The target was a DUF7691 domain-containing protein from Actinomycetes.

Target sequence: MSYTLAFYTAPLDELTARLEEQGDKGDTEVVAKRAVEFLRELGAPVDAVDHSSAGGEWFRDHFVDEVLGGLIGRDTAAHLVERPLAGTQWSGYPSMGWLTRDEVAAAVAALDEAGDEPLADADDPESEEMLELVNDILHMAAETGQDVVTVYS

Starting antibody Fv, numbered sequentially along each chain: VH: EVKLVESGGGLVQPGGSLKLSCATSGFTFSDYWMYWVRQNSEKRLEWVAFILDDGSQKFYADIVKGRFTISRDNAKNTLYLQMSRLKSEDTAMYYCTRYKAEYRLRKKGKEVVEDWGQGTLVTVSA VL: DIQMTQTTSSLSASLGDRVTISCRASQDIYNLLNWYQQKPDGTVKLLIFYAKRLASGVPSRFSGSGSGTDYSLTISNLEQEDIATYFCQQKFTSPGTFGGGTKLEIL

Modelled complex:
Amino acid sequence: MSYTLAFYTAPLDELTARLEEQGDKGDTEVVAKRAVEFLRELGAPVDAVDHSSAGGEWFRDHFVDEVLGGLIGRDTAAHLVERPLAGTQWSGYPSMGWLTRDEVAAAVAALDEAGDEPLADADDPESEEMLELVNDILHMAAETGQDVVTVYS
Amino acid sequence: EVKLVESGGGLVQPGGSLKLSCATSGFTFSDYWMYWVRQNSEKRLEWVAFILDDGSQKFYADIVKGRFTISRDNAKNTLYLQMSRLKSEDTAMYYCTRYKAEYRLRKKGKEVVEDWGQGTLVTVSA
Amino acid sequence: DIQMTQTTSSLSASLGDRVTISCRASQDIYNLLNWYQQKPDGTVKLLIFYAKRLASGVPSRFSGSGSGTDYSLTISNLEQEDIATYFCQQKFTSPGTFGGGTKLEIL
């Protein structure tokens, strides 16, 4: 059993508008499934990263907060994985995150300023793999001027 | 040797159509994003369109949306620009460019590879 | 669209001089800025990407600086081959917009 963080590029304003037209915003699993349907219509899946279901604390407290947050800022890293959307508040699983194109560009600039060895003292291959993927996705989104939306499930 | 050779330019009347081609060689075409950029008689450069390496996404400047279509044939190493409903403002030298950036954190330094062709002239005149 | 402004349209300098060419964006572009050289024959080359990084094969006498809305290209120790028009381009949005260019002539 594993958790998946799926990445999409999509127009956030259009996604939000479609979700706001729906009736029930209180069931996070229903909202997340509906959001994926809209993301496939409005945007494009980019990639996904998996981790062990036993690694939920590792994922949030280590990878998101320390590793990624240390490079792009803790708030930005947290928002990439979990952020309120169209009136829906998340409680860890499932969750959705997003960054606007401006926030994506800022994150890319921060990754560039961190230099070529952002994990110089770390022996953490799972974090390195996730970070390389996130770095590639954010750079692609920045260069295409697109918002990023994630679904953690 | 990297080559990007544009063709298909010419004189056309307003409302007409042209299809530009960019034949490429000397590199793995399917690894690169491809762009069309134009330069008018006042020497102003203007981004027109680009297409991802696998063709999955296409992007256009607002002033050409709905009139121009970018496409690529990775088997033929060729980029295309279909232009329709041409206006006098579309008169320009049209350049094809290749683009690839390396963002990997494990590699020392970040590199961008970008090369431009010599252009093909499009003239839209009554 | 993001407007890119190069207020100096032409510039004259002597061989060996140091010159600075400016570029201003109408909003923050988060260092997503390129510098290009267009020779008189029309040949275009990328010089600088990410505001400050030298493209492969570009001489170290070229350097980029700036952040936010204000960026500069500096050419040290001018050589005859540096006769060209220099353009900035933002790559933050899908229509990556260009500045109007700065033509460099060597006296």

All structures and outcomes here came from computation, and none was measured experimentally.

With VL Arg53His in place, the binder was predicted to bind better. In CDR-L2, arginine had formed a salt bridge with target Asp112, whereas histidine hydrogen-bonded to that residue and packed against it. The compact ring may have fitted better, although salt bridges also shifted elsewhere: VL Lys52 gained one to target Glu113, and VH Arg106 lost one to target Glu128. This variant became the current lead.

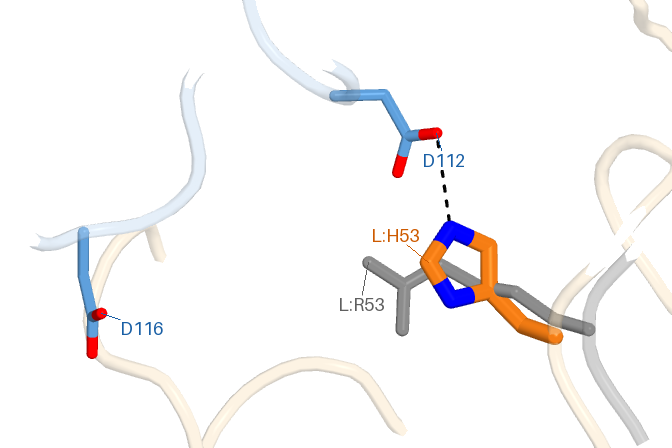
VL Arg53His beside target Asp112 and Asp116, with the old side chain gray, the new one orange and target residues blue. Dashes in these pictures mark polar contacts in a single prediction; the text follows the consensus of the predictions, so the two can differ.

Given VL Tyr30Gln, the binder was expected to bind far worse. The CDR-L1 tyrosine had rested against target Asp102, Ala105 and Ala106, and with glutamine the complex could not be modelled reliably. A broad ring probably suited this alanine-rich helical surface.

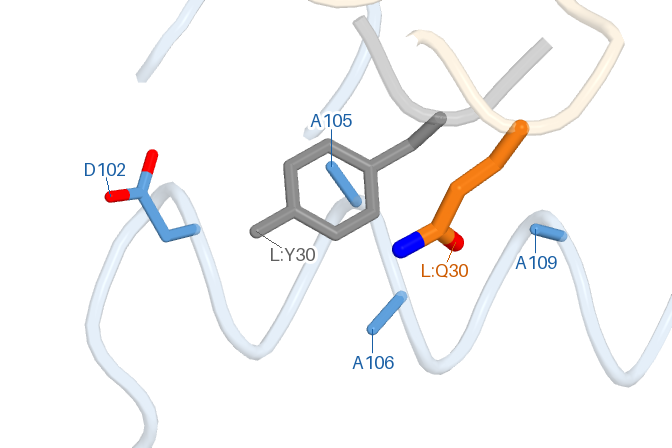
VL Tyr30Gln with target Asp102, Ala105, Ala106 and Ala109.

With VL Lys91Phe installed, the prediction was a superior binder. Lysine in CDR-L3 had only grazed target Ala142 and Glu143, while phenylalanine packed against Glu143, perhaps covering its aliphatic stem. VL Tyr50 shifted its packing from target Asp112 to Glu143, VL Lys52 gained a salt bridge to target Asp112, and VL Ser94 lost a hydrogen bond to the target Thr144 backbone. The replacement was kept.

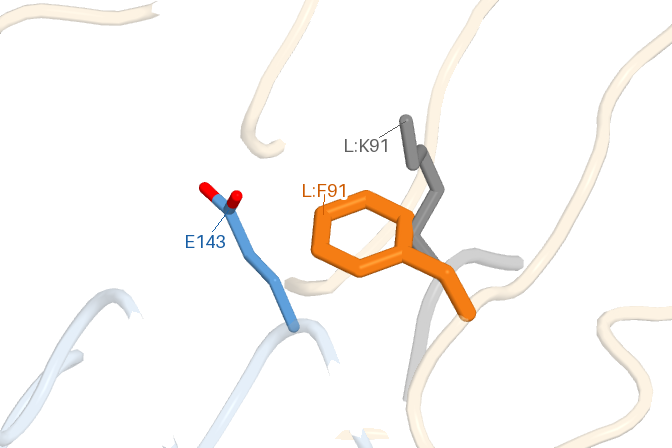
VL Lys91Phe beside target Glu143.

VL Ala55Tyr improved predicted binding. Neither residue at this CDR-L2 position held a stable contact with the target, but VL Tyr30 gained a hydrogen bond to target Asp102. The benefit was presumably indirect, and the replacement joined the current lead.

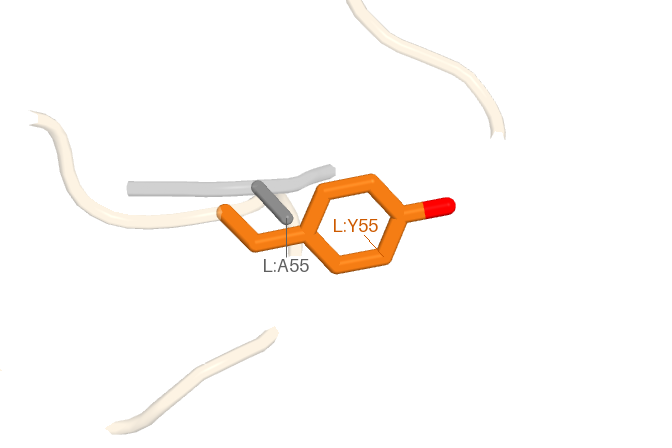
VL Ala55Tyr, with no target residue close enough to draw.

When given VH Val113Ile, the binder was expected to bind worse. This CDR-H3 position made no lasting target contact before or after. The hydrogen bond from VL Tyr30 to target Asp102 disappeared, though how one added carbon would cause that was unclear.

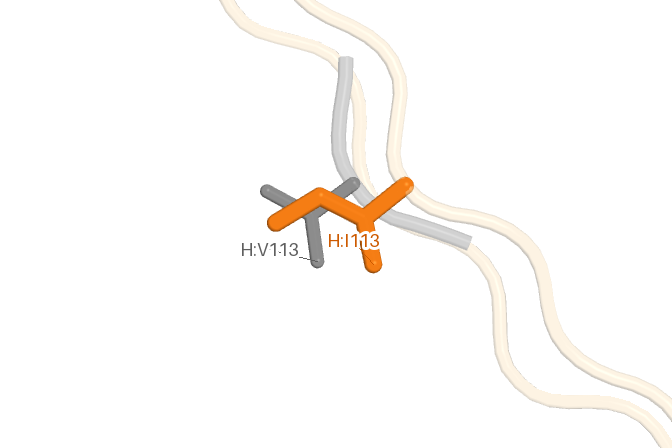
VH Val113Ile, with no target residue within drawing range.

Installing VH Arg104Lys gave a roughly equivalent binder in the prediction, so the current lead stood. The CDR-H3 arginine had formed a salt bridge with target Asp136, whereas lysine merely brushed target Glu132 and Asn135. The bridge apparently contributed little.

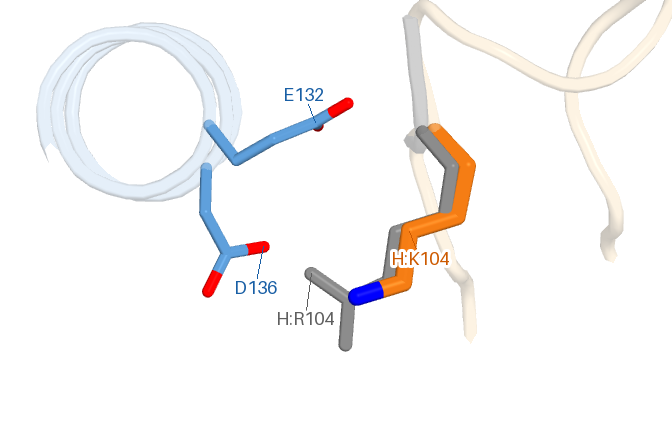
VH Arg104Lys with target Glu132 and Asp136.

With VH Arg106Lys in place, computed binding was about the same. In the current lead, this CDR-H3 arginine again formed a salt bridge with target Glu128, along with a backbone hydrogen bond to target Glu132. Lysine preserved both, which probably explained the tie, and added packing against target Leu119 and Glu128. Arginine was retained.

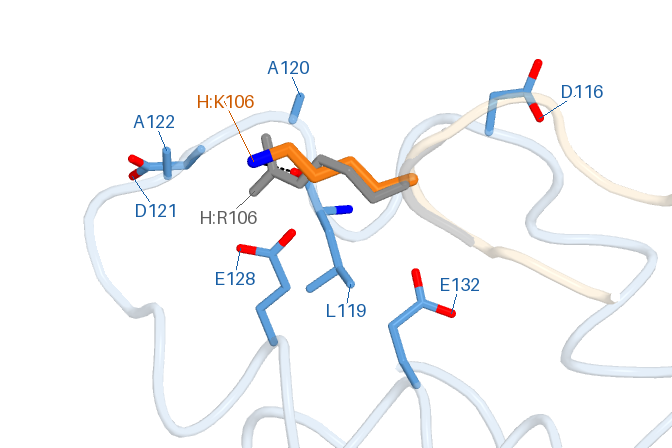
VH Arg106Lys among target residues including Leu119, Glu128 and Glu132.

Given VL Pro95Glu, the binder was predicted to bind far worse. Neither residue engaged the target steadily, but neighbouring VL Ser94 lost its packing against target Thr144. Proline may have held CDR-L3 in shape, and a negative charge may also have been unwelcome near this acidic surface.

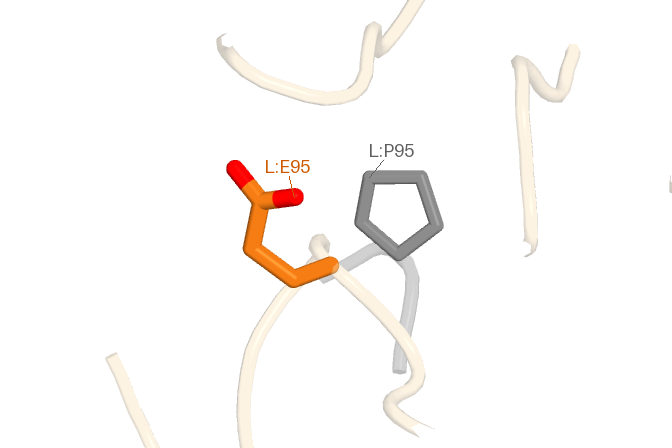
VL Pro95Glu, with the old binder laid onto the new pose and no target residue near enough to draw.

With VL His53Lys installed, the modelled binder was inferior. Lysine still packed against target Asp112 and exchanged histidine's hydrogen bond for a salt bridge, while VH Lys110 lost its packing on that same aspartate. Both long cations had now trailed histidine, suggesting that shape mattered more here than charge.

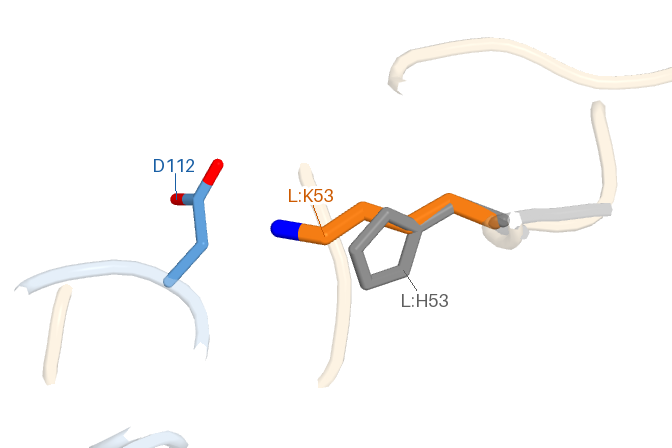
VL His53Lys beside target Asp112.

VH Ala101Pro left predicted binding essentially unchanged. Alanine in CDR-H3 had made no persistent target contact, and proline only skimmed target Glu143. The loop seemed to tolerate the stiffer residue without profiting from it, and the replacement was not kept.

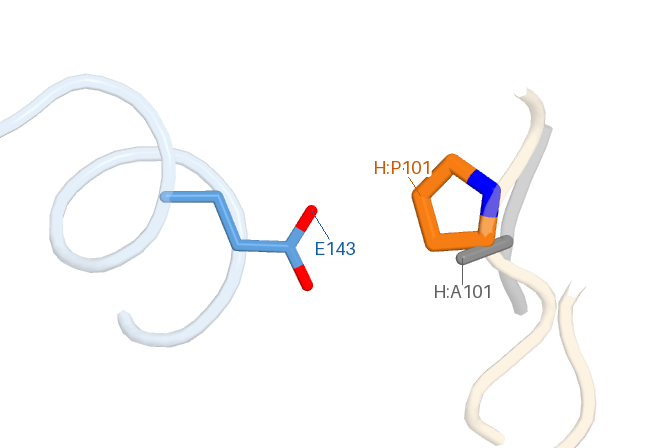
VH Ala101Pro near target Glu143.

When given VL Phe91Met, the binder was expected to bind worse. Methionine still lay against target Glu143, but VL Tyr50 no longer packed there. The rigid phenylalanine ring may have organised this patch in a way that a flexible chain could not.

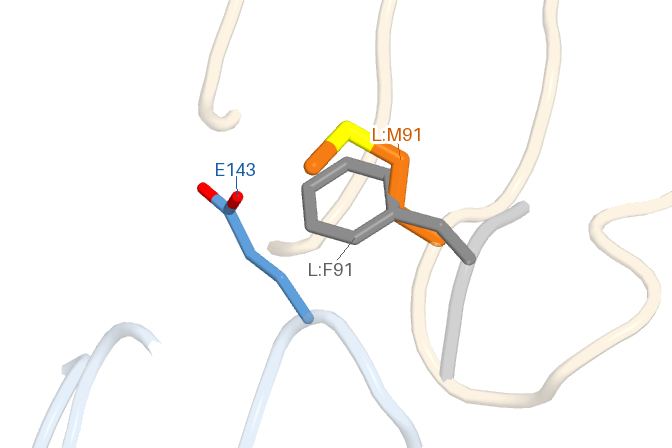
VL Phe91Met with target Glu143.

Installing VH Arg104Asn produced a far inferior binder in the prediction. Arginine had paired with target Asp136, and the asparagine variant had no dependable binding pose. Losing the salt bridge could hardly explain this, because lysine had given it up at no evident cost.

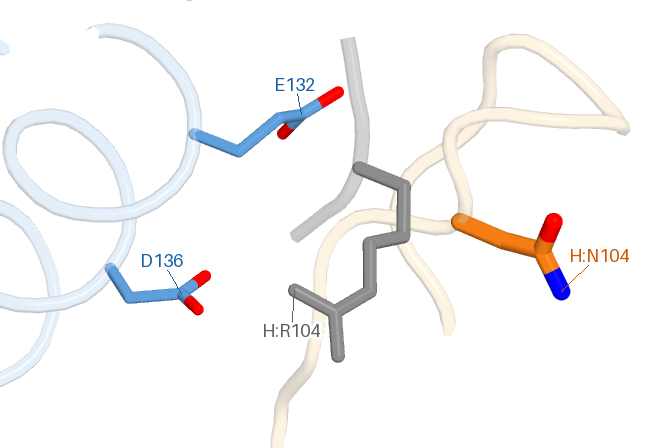
VH Arg104Asn laid onto the earlier design's pose, with target Glu132 and Asp136.

With VH Arg104Gly in place, the binder was computed to bind about as well as the current lead. Glycine gave up the bridge to target Asp136 and scarcely reached target Gly115, while VH Arg106 lost its backbone hydrogen bond to target Glu132. The side chain thus appeared dispensable, leaving the asparagine result unexplained. Arginine stayed.

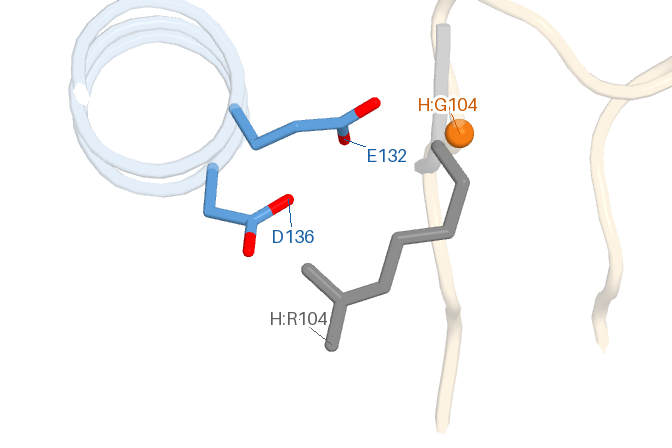
VH Arg104Gly with target Glu132 and Asp136.

Given VL Phe91Ser, the binder was expected to bind far worse. Phenylalanine had covered target Glu143, and the serine variant could not be placed on the target with confidence. Together with lysine and methionine, this pointed to a preference for a large, flat side chain.

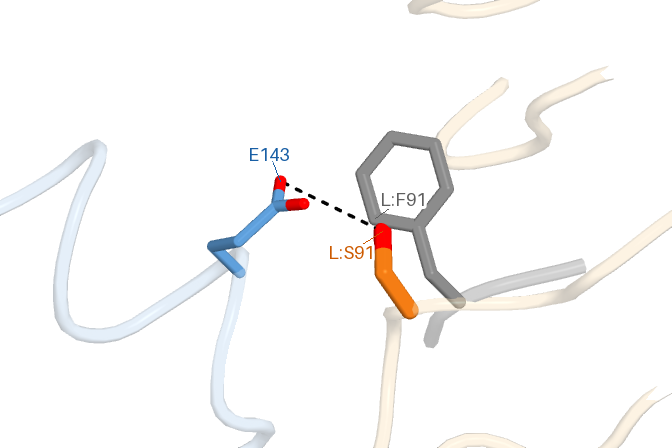
VL Phe91Ser near target Glu143.

With VH Trp33Leu installed, the prediction was a much poorer binder. The CDR-H1 tryptophan had spanned target Met140, Glu143 and Thr144, whereas leucine, probably too small, held no steady contact. VH Phe59 also lost its packing on target Thr144, and hydrogen bonds vanished from VH Gln57 to target Gln146 and from VL Tyr30 to target Asp102.

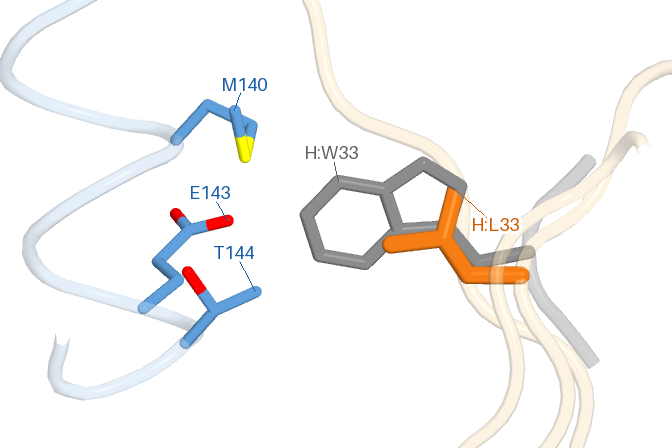
VH Trp33Leu with target Met140, Glu143 and Thr144.

VL Tyr30Met made predicted binding far worse. Methionine still lay against target Ala105 and Ala106 but lost tyrosine's packing and hydrogen bond with Asp102. VL Tyr50, Phe92 and Ser94 also stopped packing on target Glu143, Arg101 and Thr144, respectively. Since glutamine had also fared badly, the site probably favored a ring and a polar tip together.

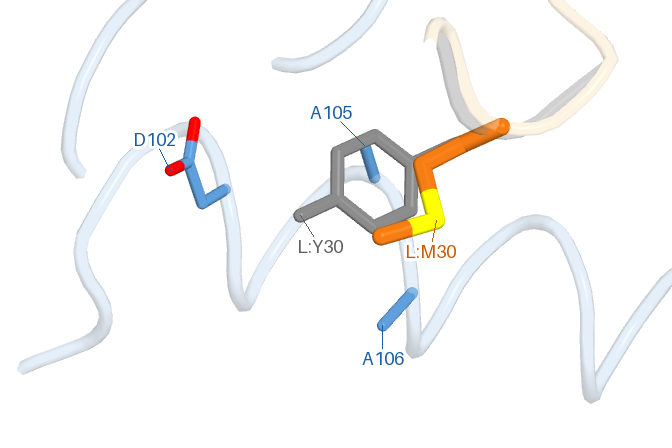
VL Tyr30Met with target Asp102, Ala105 and Ala106.

The best design overall carried VL Arg53His, VL Lys91Phe and VL Ala55Tyr. It was predicted to bind far better than the starting antibody, with a confidently modelled interface.

Final sequence: VH: EVKLVESGGGLVQPGGSLKLSCATSGFTFSDYWMYWVRQNSEKRLEWVAFILDDGSQKFYADIVKGRFTISRDNAKNTLYLQMSRLKSEDTAMYYCTRYKAEYRLRKKGKEVVEDWGQGTLVTVSA VL: DIQMTQTTSSLSASLGDRVTISCRASQDIYNLLNWYQQKPDGTVKLLIFYAKHLYSGVPSRFSGSGSGTDYSLTISNLEQEDIATYFCQQFFTSPGTFGGGTKLEIL

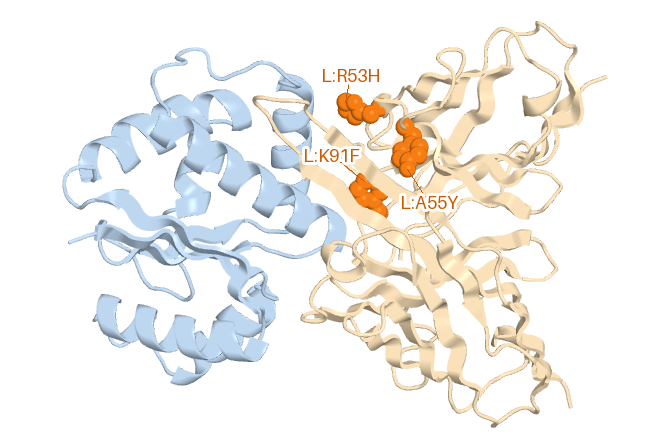
The whole final complex, with the target pale blue, the binder pale orange and side chains that differ from the start as orange spheres.

Against this acidic, largely helical site, the predictions favored aromatic side chains: tryptophan at VH 33 over target Met140, Glu143 and Thr144, phenylalanine at VL 91 on target Glu143, tyrosine at VL 30 along target Asp102, Ala105 and Ala106, and histidine at VL 53 on target Asp112. VH Tyr99, VH Tyr103 and VL Tyr50 also packed against and hydrogen-bonded to target Glu143, although they were never varied. Away from direct contact, the models preferred VL Tyr55, VL Pro95 and VH Val113.

Charge pairing was a weaker guide to predicted binding. VH 106 accepted arginine or lysine, and VH 104 tolerated lysine or glycine without its salt bridge. The predictions argued against asparagine at VH 104, glutamate at VL 95, long cations at VL 53, and trading the rings at VH 33, VL 30 or VL 91 for smaller or more flexible side chains.